The target is an RNA methyltransferase from Janibacter, or possibly one domain of it: MAYDEVLARRIRQLLADQPGTTERAMFGGLGFMVEGHLAVAAGSRGALMVRADETDGAHPLLAPMQMRGRTMSGWYETAAGAEIADDVLAELVEMALRRVATLPPKG

The starting design is a 73-residue minibinder: QSADEIVKSMASYKDMNRGMKAFAKAFNLLVKENGGDAEKAARLALKKVKEFIPHFPTDPMEAAAKALVKEAQ

Predicted structure:
Amino acid sequence: MAYDEVLARRIRQLLADQPGTTERAMFGGLGFMVEGHLAVAAGSRGALMVRADETDGAHPLLAPMQMRGRTMSGWYETAAGAEIADDVLAELVEMALRRVATLPPKG
Amino acid sequence: QSADEIVKSMASYKDMNRGMKAFAKAFNLLVKENGGDAEKAARLALKKVKEFIPHFPTDPMEAAAKALVKEAQ
């Protein structure tokens, strides 16, 4: 398994009542799509990838994702190996839902 | 190893860092093949992801491609 199955189940539970949610396998994890946009992904060993606006992305558990020293704007990650408390995970998923809600639905 | 082969291999990767490094490697080859045109290379790399890994979420790859173009400048 490439991704943390326990983390994926926790995310799935948080999104159970969110309309338009689908799942897609991707390198680095299991992606949770909302209205056709990637919102969060469960990576290996508890790592989480989060889409968020810049204000929410300043959250102390998040670091901006980098591509060769340049920030991937709007994309954040948590460190592998750290457990994320239930209330913190819900907060991070809600950030992603807020971000995706500002995007046009995928046609 | 061609950019096509690199992008096709990404479909089997289970590690974000390996996938992103492979995407960057494909980008570098496309820059060389297209006279140093980083913006064209980014468009071509994204097109290959859509072609060879059609179920893959494109949103983070678009952000990765923008970052690679900025780094090349």
């Amino acid at each position: 398994m490439a991704y943390d199955e326990v983390l994926a189940r926790r995310i799935r539970q948080l999104l159970a009542d969110q309309p338009g949610t689908t799942e897609r396998a991707m390198f680095g994890g299991l992606g949770f799509m909302v209205e056709g946009h990637l919102a969060v992904a469960a990576g290996s060993r508890g790592a989480l990838m989060v889409r968020a606006d810049e204000t929410d992305g300043a959250h102390p558990l998040l670091a901006p994702m980098q591509m060769r020293g340049r920030t991937m704007s709007g994309w954040y990650e948590t460190a592998a190996g750290a457990e994320i408390a239930d209330d913190v995970l819900a907060e991070l998923v809600e950030m992603a839902l807020r971000r995706v809600a500002t995007l046009p639905p995928k046609g | 190893q061609s950019a096509d082969e690199i992008v096709k291999s990404m479909a089997s990767y289970k590690d974000m860092n390996r996938g992103m490094k492979a995407f960057a490697k494909a980008f570098n080859l496309l820059v060389k093949e297209n006279g140093g045109d980083a913006e064209k290379a980014a468009r071509l790399a994204l097109k290959k992801v859509k072609e060879f890994i059609p179920h893959f979420p494109t949103d983070p790859m678009e952000a990765a491609a923008k970052a690679l173009v900025k780094e090349a400048q």

The site on the target combines hydrophobic side chains on strands (M26, M33, L38, M49, W75) and loops (F27, M67, M72) with basic ones, including R51, R68, R70 and K106. All structures and changes in binding here are predictions, not measurements. Each mutant is compared with its parent, the best design so far, and swaps always refer to the binder.

Problem. Binder M16 rests against target M26 and F27, and binder A67 against target M67 and R70. Binder E71 touches target R70 and forms a salt bridge with target R68. Is M16L+A67I+E71Y predicted to strengthen or weaken binding?

Solution. It is predicted to weaken it greatly, and no reliable bound structure emerges. Losing the salt bridge or crowding the target loop could be responsible, but the three swaps cannot be separated.

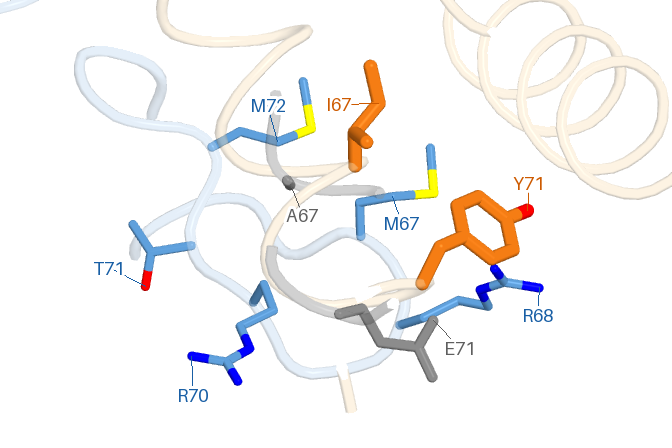
E71Y and A67I are overlaid on the parent's pose near target M67, R68 and R70, with old side chains gray, new ones orange and target residues blue. Each close-up shows one of several predicted models, with close polar atoms joined by dashes; the text follows the consensus of the predictions, so the two can differ.

Problem. Binder K14 grazes target A2 and G28, binder F27 grazes target R68, and binder L68 lies against target M67 and R68. Does K14R+F27Y+L68M do anything to predicted binding?

Solution. Yes, it weakens it sharply, leaving the binder's placement uncertain. Flexible methionine may fill the leucine's place poorly, though either of the other conservative swaps could also matter.

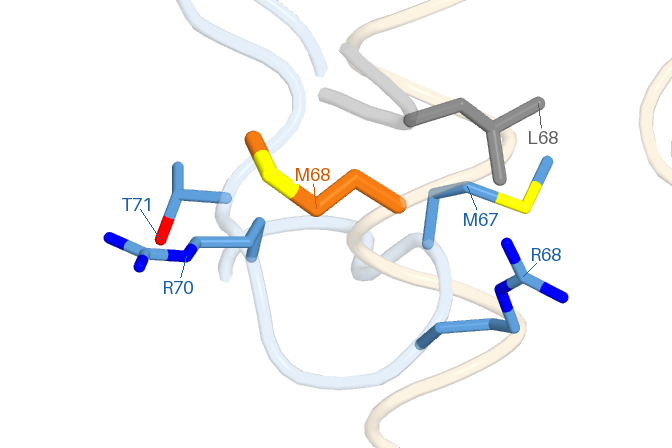
L68M is overlaid on the parent's pose beside target M67, R68 and R70.

Problem. Binder M16 contacts target M26 and F27, binder G19 just reaches target F27, and binder P60 nestles against target L38, M49 and W75. Is M16L+G19L+P60G predicted to be the better binder?

Solution. No, it is predicted to be far worse, with no dependable pose. Glycine removes the proline ring from a hydrophobic patch, and leucine at 19 adds bulk that may not fit. Neither explanation is tested alone.

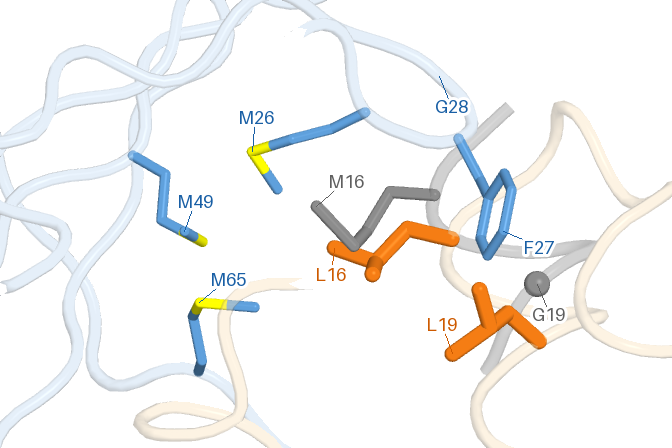
M16L and G19L are shown with target M26, F27 and M49.

Problem. Y13, in a binder loop, brushes target F27 and G28. Is Y13I predicted to strengthen or weaken binding?

Solution. It is predicted to weaken it severely in this parent, and the complex cannot be modelled with confidence. The tyrosine's slight contacts do not explain so large an effect.

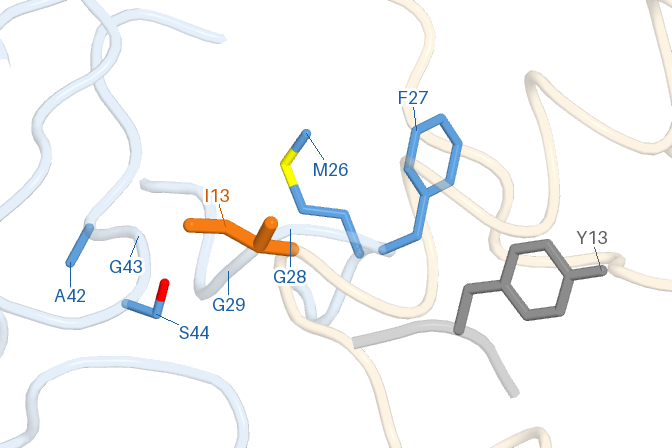
Y13I is overlaid on the parent's pose near target F27 and G28.

Problem. A63, on binder helix 4, sits against target M72. Does A63R change predicted binding at all?

Solution. Yes, it weakens it greatly, and no convincing pose is found. A spot that suits alanine probably lacks room for a long, charged arginine.

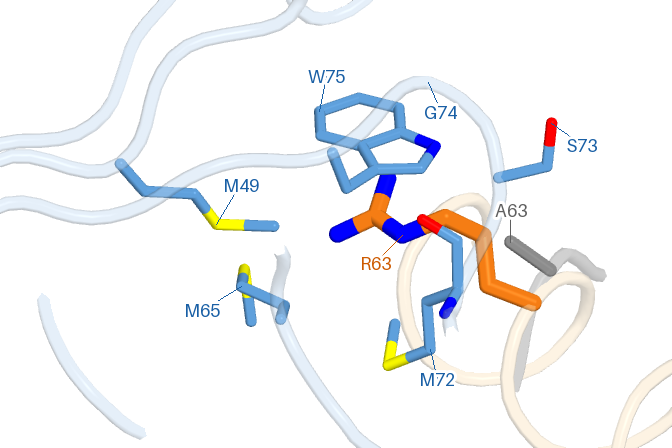
A63R is overlaid on the parent's pose among target M49, M72 and W75.

Problem. N28, on binder helix 2, forms a hydrogen bond with target R68. Is N28D predicted to be the better binder?

Solution. Yes, it is predicted to be far better, and it becomes the parent. The hydrogen bond turns into a salt bridge, so the likely benefit is a complementary charge in a side chain of nearly the same size. Elsewhere, binder D59 trades its hydrogen bond with target H37 for one with the backbone of target L38, and binder F56 gains contact with target A25.

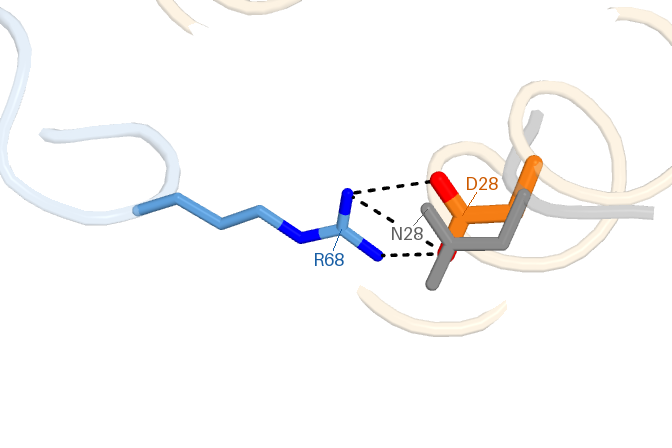
N28D is shown with target R68.

Problem. M20, on binder helix 2, leans on target M67 and M72. Is M20D predicted to strengthen or weaken binding?

Solution. Neither; predicted binding stays about the same, and the parent keeps methionine. Aspartate still touches target M67 but not M72, and binder M16 loses target F27. A new contact between binder A24 and target R68 might compensate, as might extra negative charge near a basic loop.

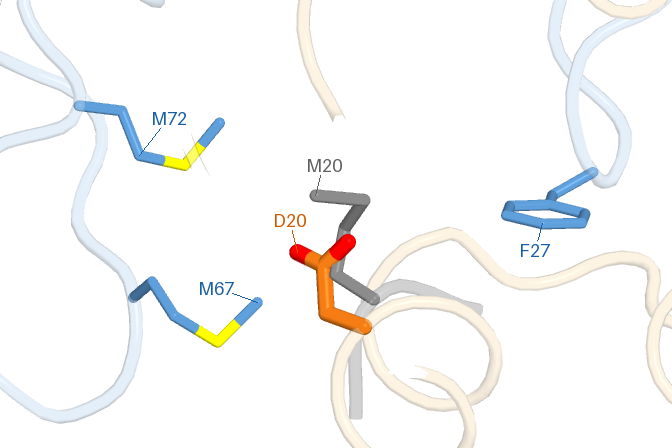
M20D is shown with target F27, M67 and M72.

Problem. Binder D59 forms salt bridges with target R51 and K106, bonds to the backbone of target L38 and touches target W75. Binder L68 contacts target M67 and R68. Does D59Y+L68A do anything to predicted binding?

Solution. Yes, it weakens it drastically, with no trustworthy pose. Tyrosine cannot make those salt bridges and alanine offers less hydrophobic surface, so either swap may contribute.

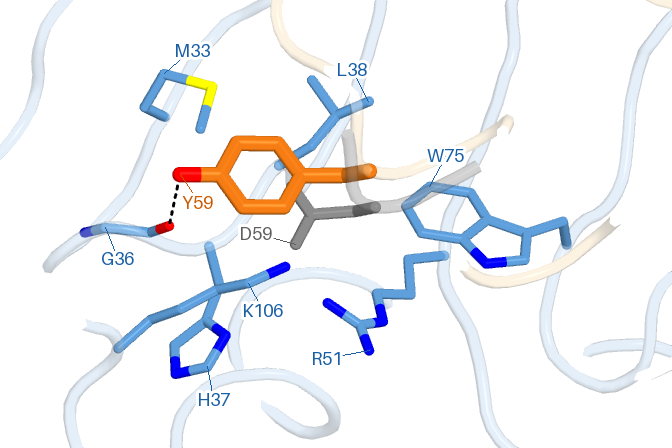
D59Y is shown among target L38, R51, W75 and K106.

Problem. K25, on binder helix 2, only skims target R68. Is K25Q predicted to be the better binder?

Solution. No, it is predicted to be worse. Glutamine skims the same arginine, so local contacts do not explain the result. The effect may be indirect: binder D59 shifts its hydrogen bond from target L38 back to H37, while binder F56 and A64 lose contact with target A25 and M67, respectively.

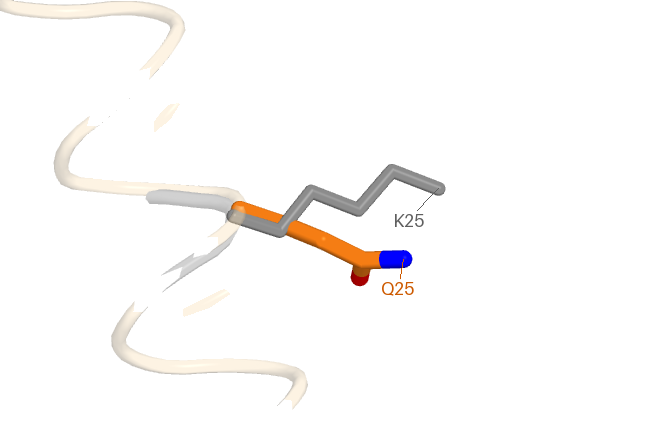
K25Q is shown with no target residue near enough to draw.

Problem. On binder helix 4, M61 touches target F27, A67 touches target M67 and R70, and K70 lies against target R70. Is M61L+A67E+K70E predicted to strengthen or weaken binding?

Solution. It is predicted to strengthen it, and all three swaps carry forward. Both glutamates form salt bridges with target R70. Binder E67 also makes a backbone hydrogen bond with that arginine and extends to target T71 and M72, while binder L61 keeps the contact with target F27. Replacing a like-charge pairing with opposite charges probably helps, although no single swap can take the credit.

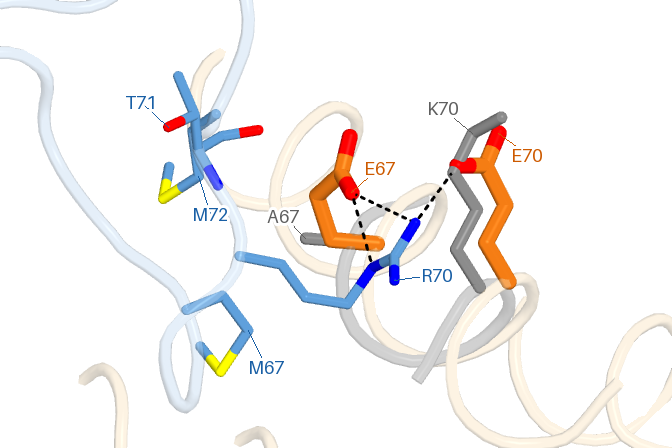
A67E and K70E are shown with target M67, R70, T71 and M72.

Problem. Binder M10 rests on target F27, binder D28 pairs with target R68, and binder L68 meets target M67. Does M10L+D28A+L68Y affect predicted binding at all?

Solution. Yes, it weakens it greatly, and the bound arrangement is uncertain. Losing the salt bridge at 28 is a plausible cause, given the result for N28D, but the other swaps may add to the cost.

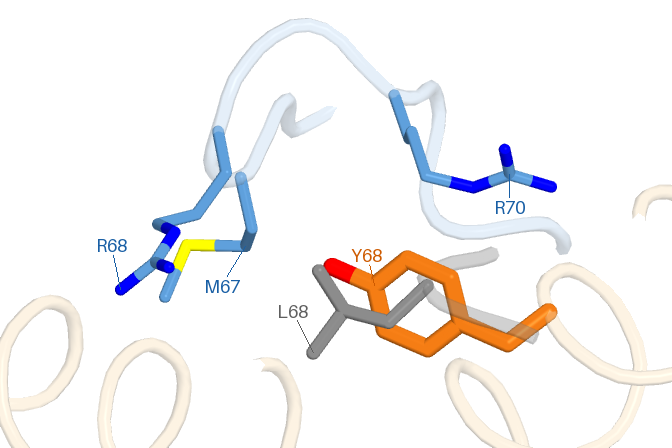
L68Y is shown beside target M67, R68 and R70.

Problem. In the binder's loops, D15 shares a backbone-to-backbone hydrogen bond with target F27, and P57 sits against target R24, M26, M33 and L38. Is D15L+P57I predicted to be the better binder?

Solution. No, it is predicted to be worse. Binder I57 keeps the proline's partners, adding target G31 and a backbone hydrogen bond with target A25, but binder L15 loses its backbone bond and only grazes target F27 and G28. That loss, or the loss of proline's rigidity, may outweigh the additions.

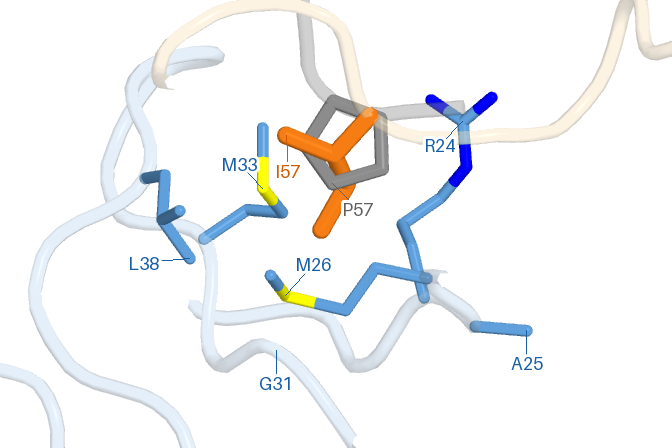
P57I is shown with target R24, A25, M26, M33 and L38.

Problem. E70, on binder helix 4, forms a salt bridge with target R70. Is E70D predicted to strengthen or weaken binding?

Solution. Neither; predicted binding is comparable, and the parent stays. The shorter aspartate hardly reaches the arginine. This suggests the bridge is dispensable, perhaps because binder E67 already engages the same residue.

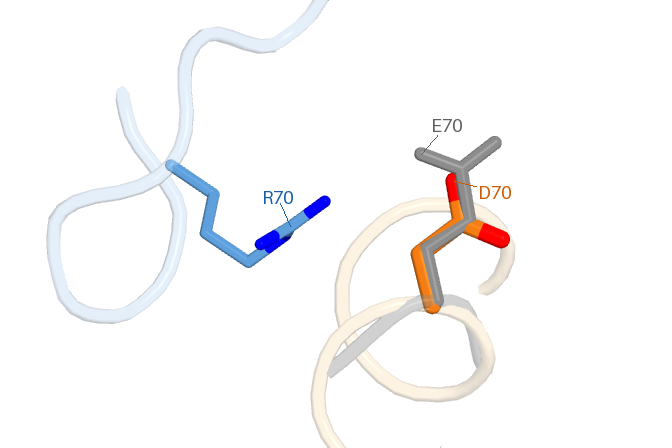
E70D is shown with target R70.

Problem. A24, on binder helix 2, lightly touches target M67 and R68. Does A24Q do anything to predicted binding?

Solution. Yes, it weakens it. Glutamine makes fuller contact with both residues, but binder D59 loses its hydrogen bond to the backbone of target L38. The extra bulk may nudge the binder out of position.

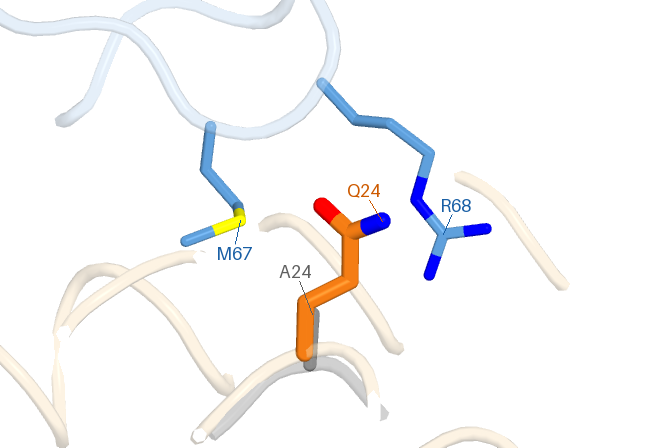
A24Q is shown beside target M67 and R68.

Problem. On binder helix 4, E62 brushes target K106 and L68 rests on target M67. Is E62D+L68V predicted to be the better binder?

Solution. No, it is predicted to be far worse. Binder D62 has no stable target contact, and binder V68 meets target R70 instead of M67. Distant contacts shift too, with binder M10 leaving target F27. Valine's shorter reach and poorer fit in helices may be responsible, though aspartate also suits helices less well than glutamate.

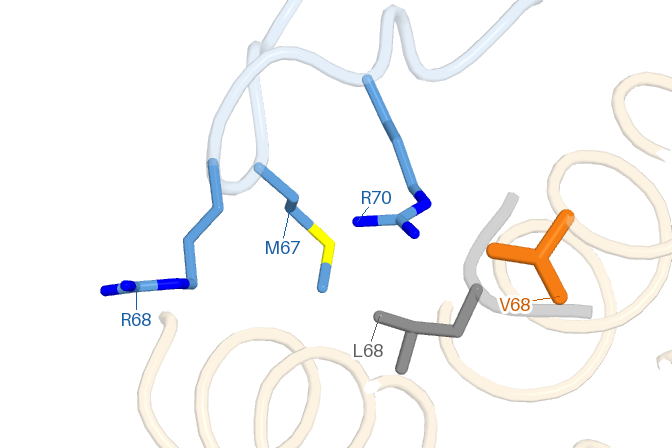
L68V is shown with target M67, R68 and R70.

Problem. In the binder's loops, Y13 now shares a backbone-to-backbone hydrogen bond with target G28, and F56 lies against target M26 and F27. Is Y13I+F56M predicted to strengthen or weaken binding?

Solution. It is predicted to strengthen it, and both swaps are kept. Binder I13 gives up the hydrogen bond and settles against target F27, binder M56 retains both partners, and binder P60 gains target M26. Since Y13I alone fares far worse in the starting design, its effect appears to depend on context. Flexible methionine may let the side chains around target F27 repack, or the intervening swaps may make isoleucine tolerable.

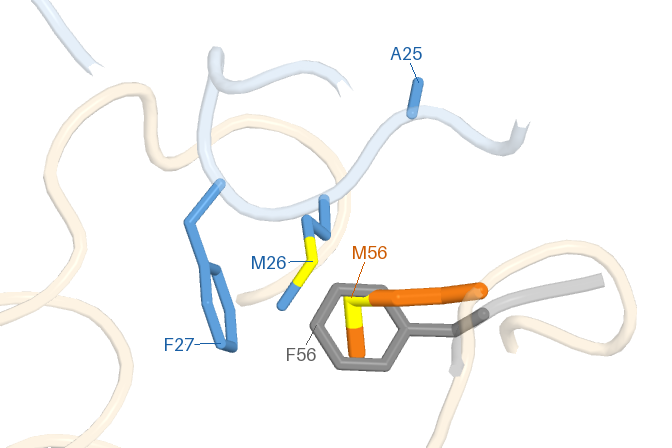
F56M is shown with target A25, M26 and F27.

The best design overall carries Y13I+N28D+F56M+M61L+A67E+K70E, has a confidently modelled interface and is predicted to bind far better than the start: QSADEIVKSMASIKDMNRGMKAFAKAFDLLVKENGGDAEKAARLALKKVKEFIPHMPTDPLEAAAKELVEEAQ

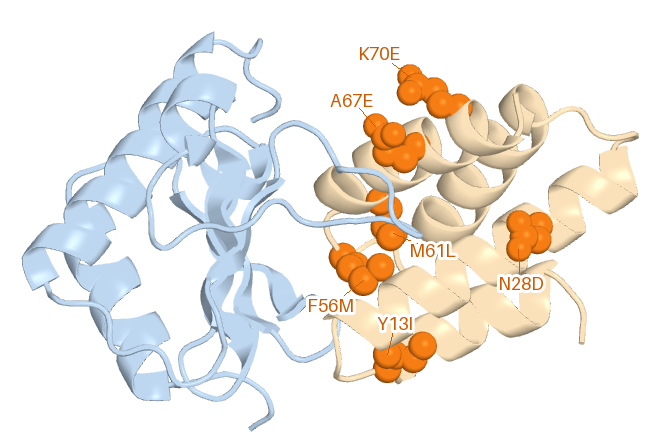
The whole final complex shows the target in pale blue, the binder in pale orange and the side chains that differ from the start as orange spheres.

The predictions favor a binder that covers the target's hydrophobic surface and meets its basic residues with acids. Binder M10, I13, M16, M56 and L61 surround target F27, binder P57 and P60 cover the target's strands, and binder A63, A64 and L68 lie along the loop bearing target M67 and M72. Among the acids, the clearest case is binder D28 opposite target R68. Binder D59 facing target R51 and K106, binder E67 facing target R70, and binder E71 facing target R68 also look useful, though they are only tested in combinations. Binder positions 20 and 70 both tolerate aspartate.

The predictions disfavor arginine at binder position 63 and glutamine at 24, where small side chains seem to fit best, as well as glutamine in place of binder K25. Every mutant that replaces binder M16, P60 or L68 fares far worse, always alongside other swaps, so keeping these hydrophobic residues is the cautious choice.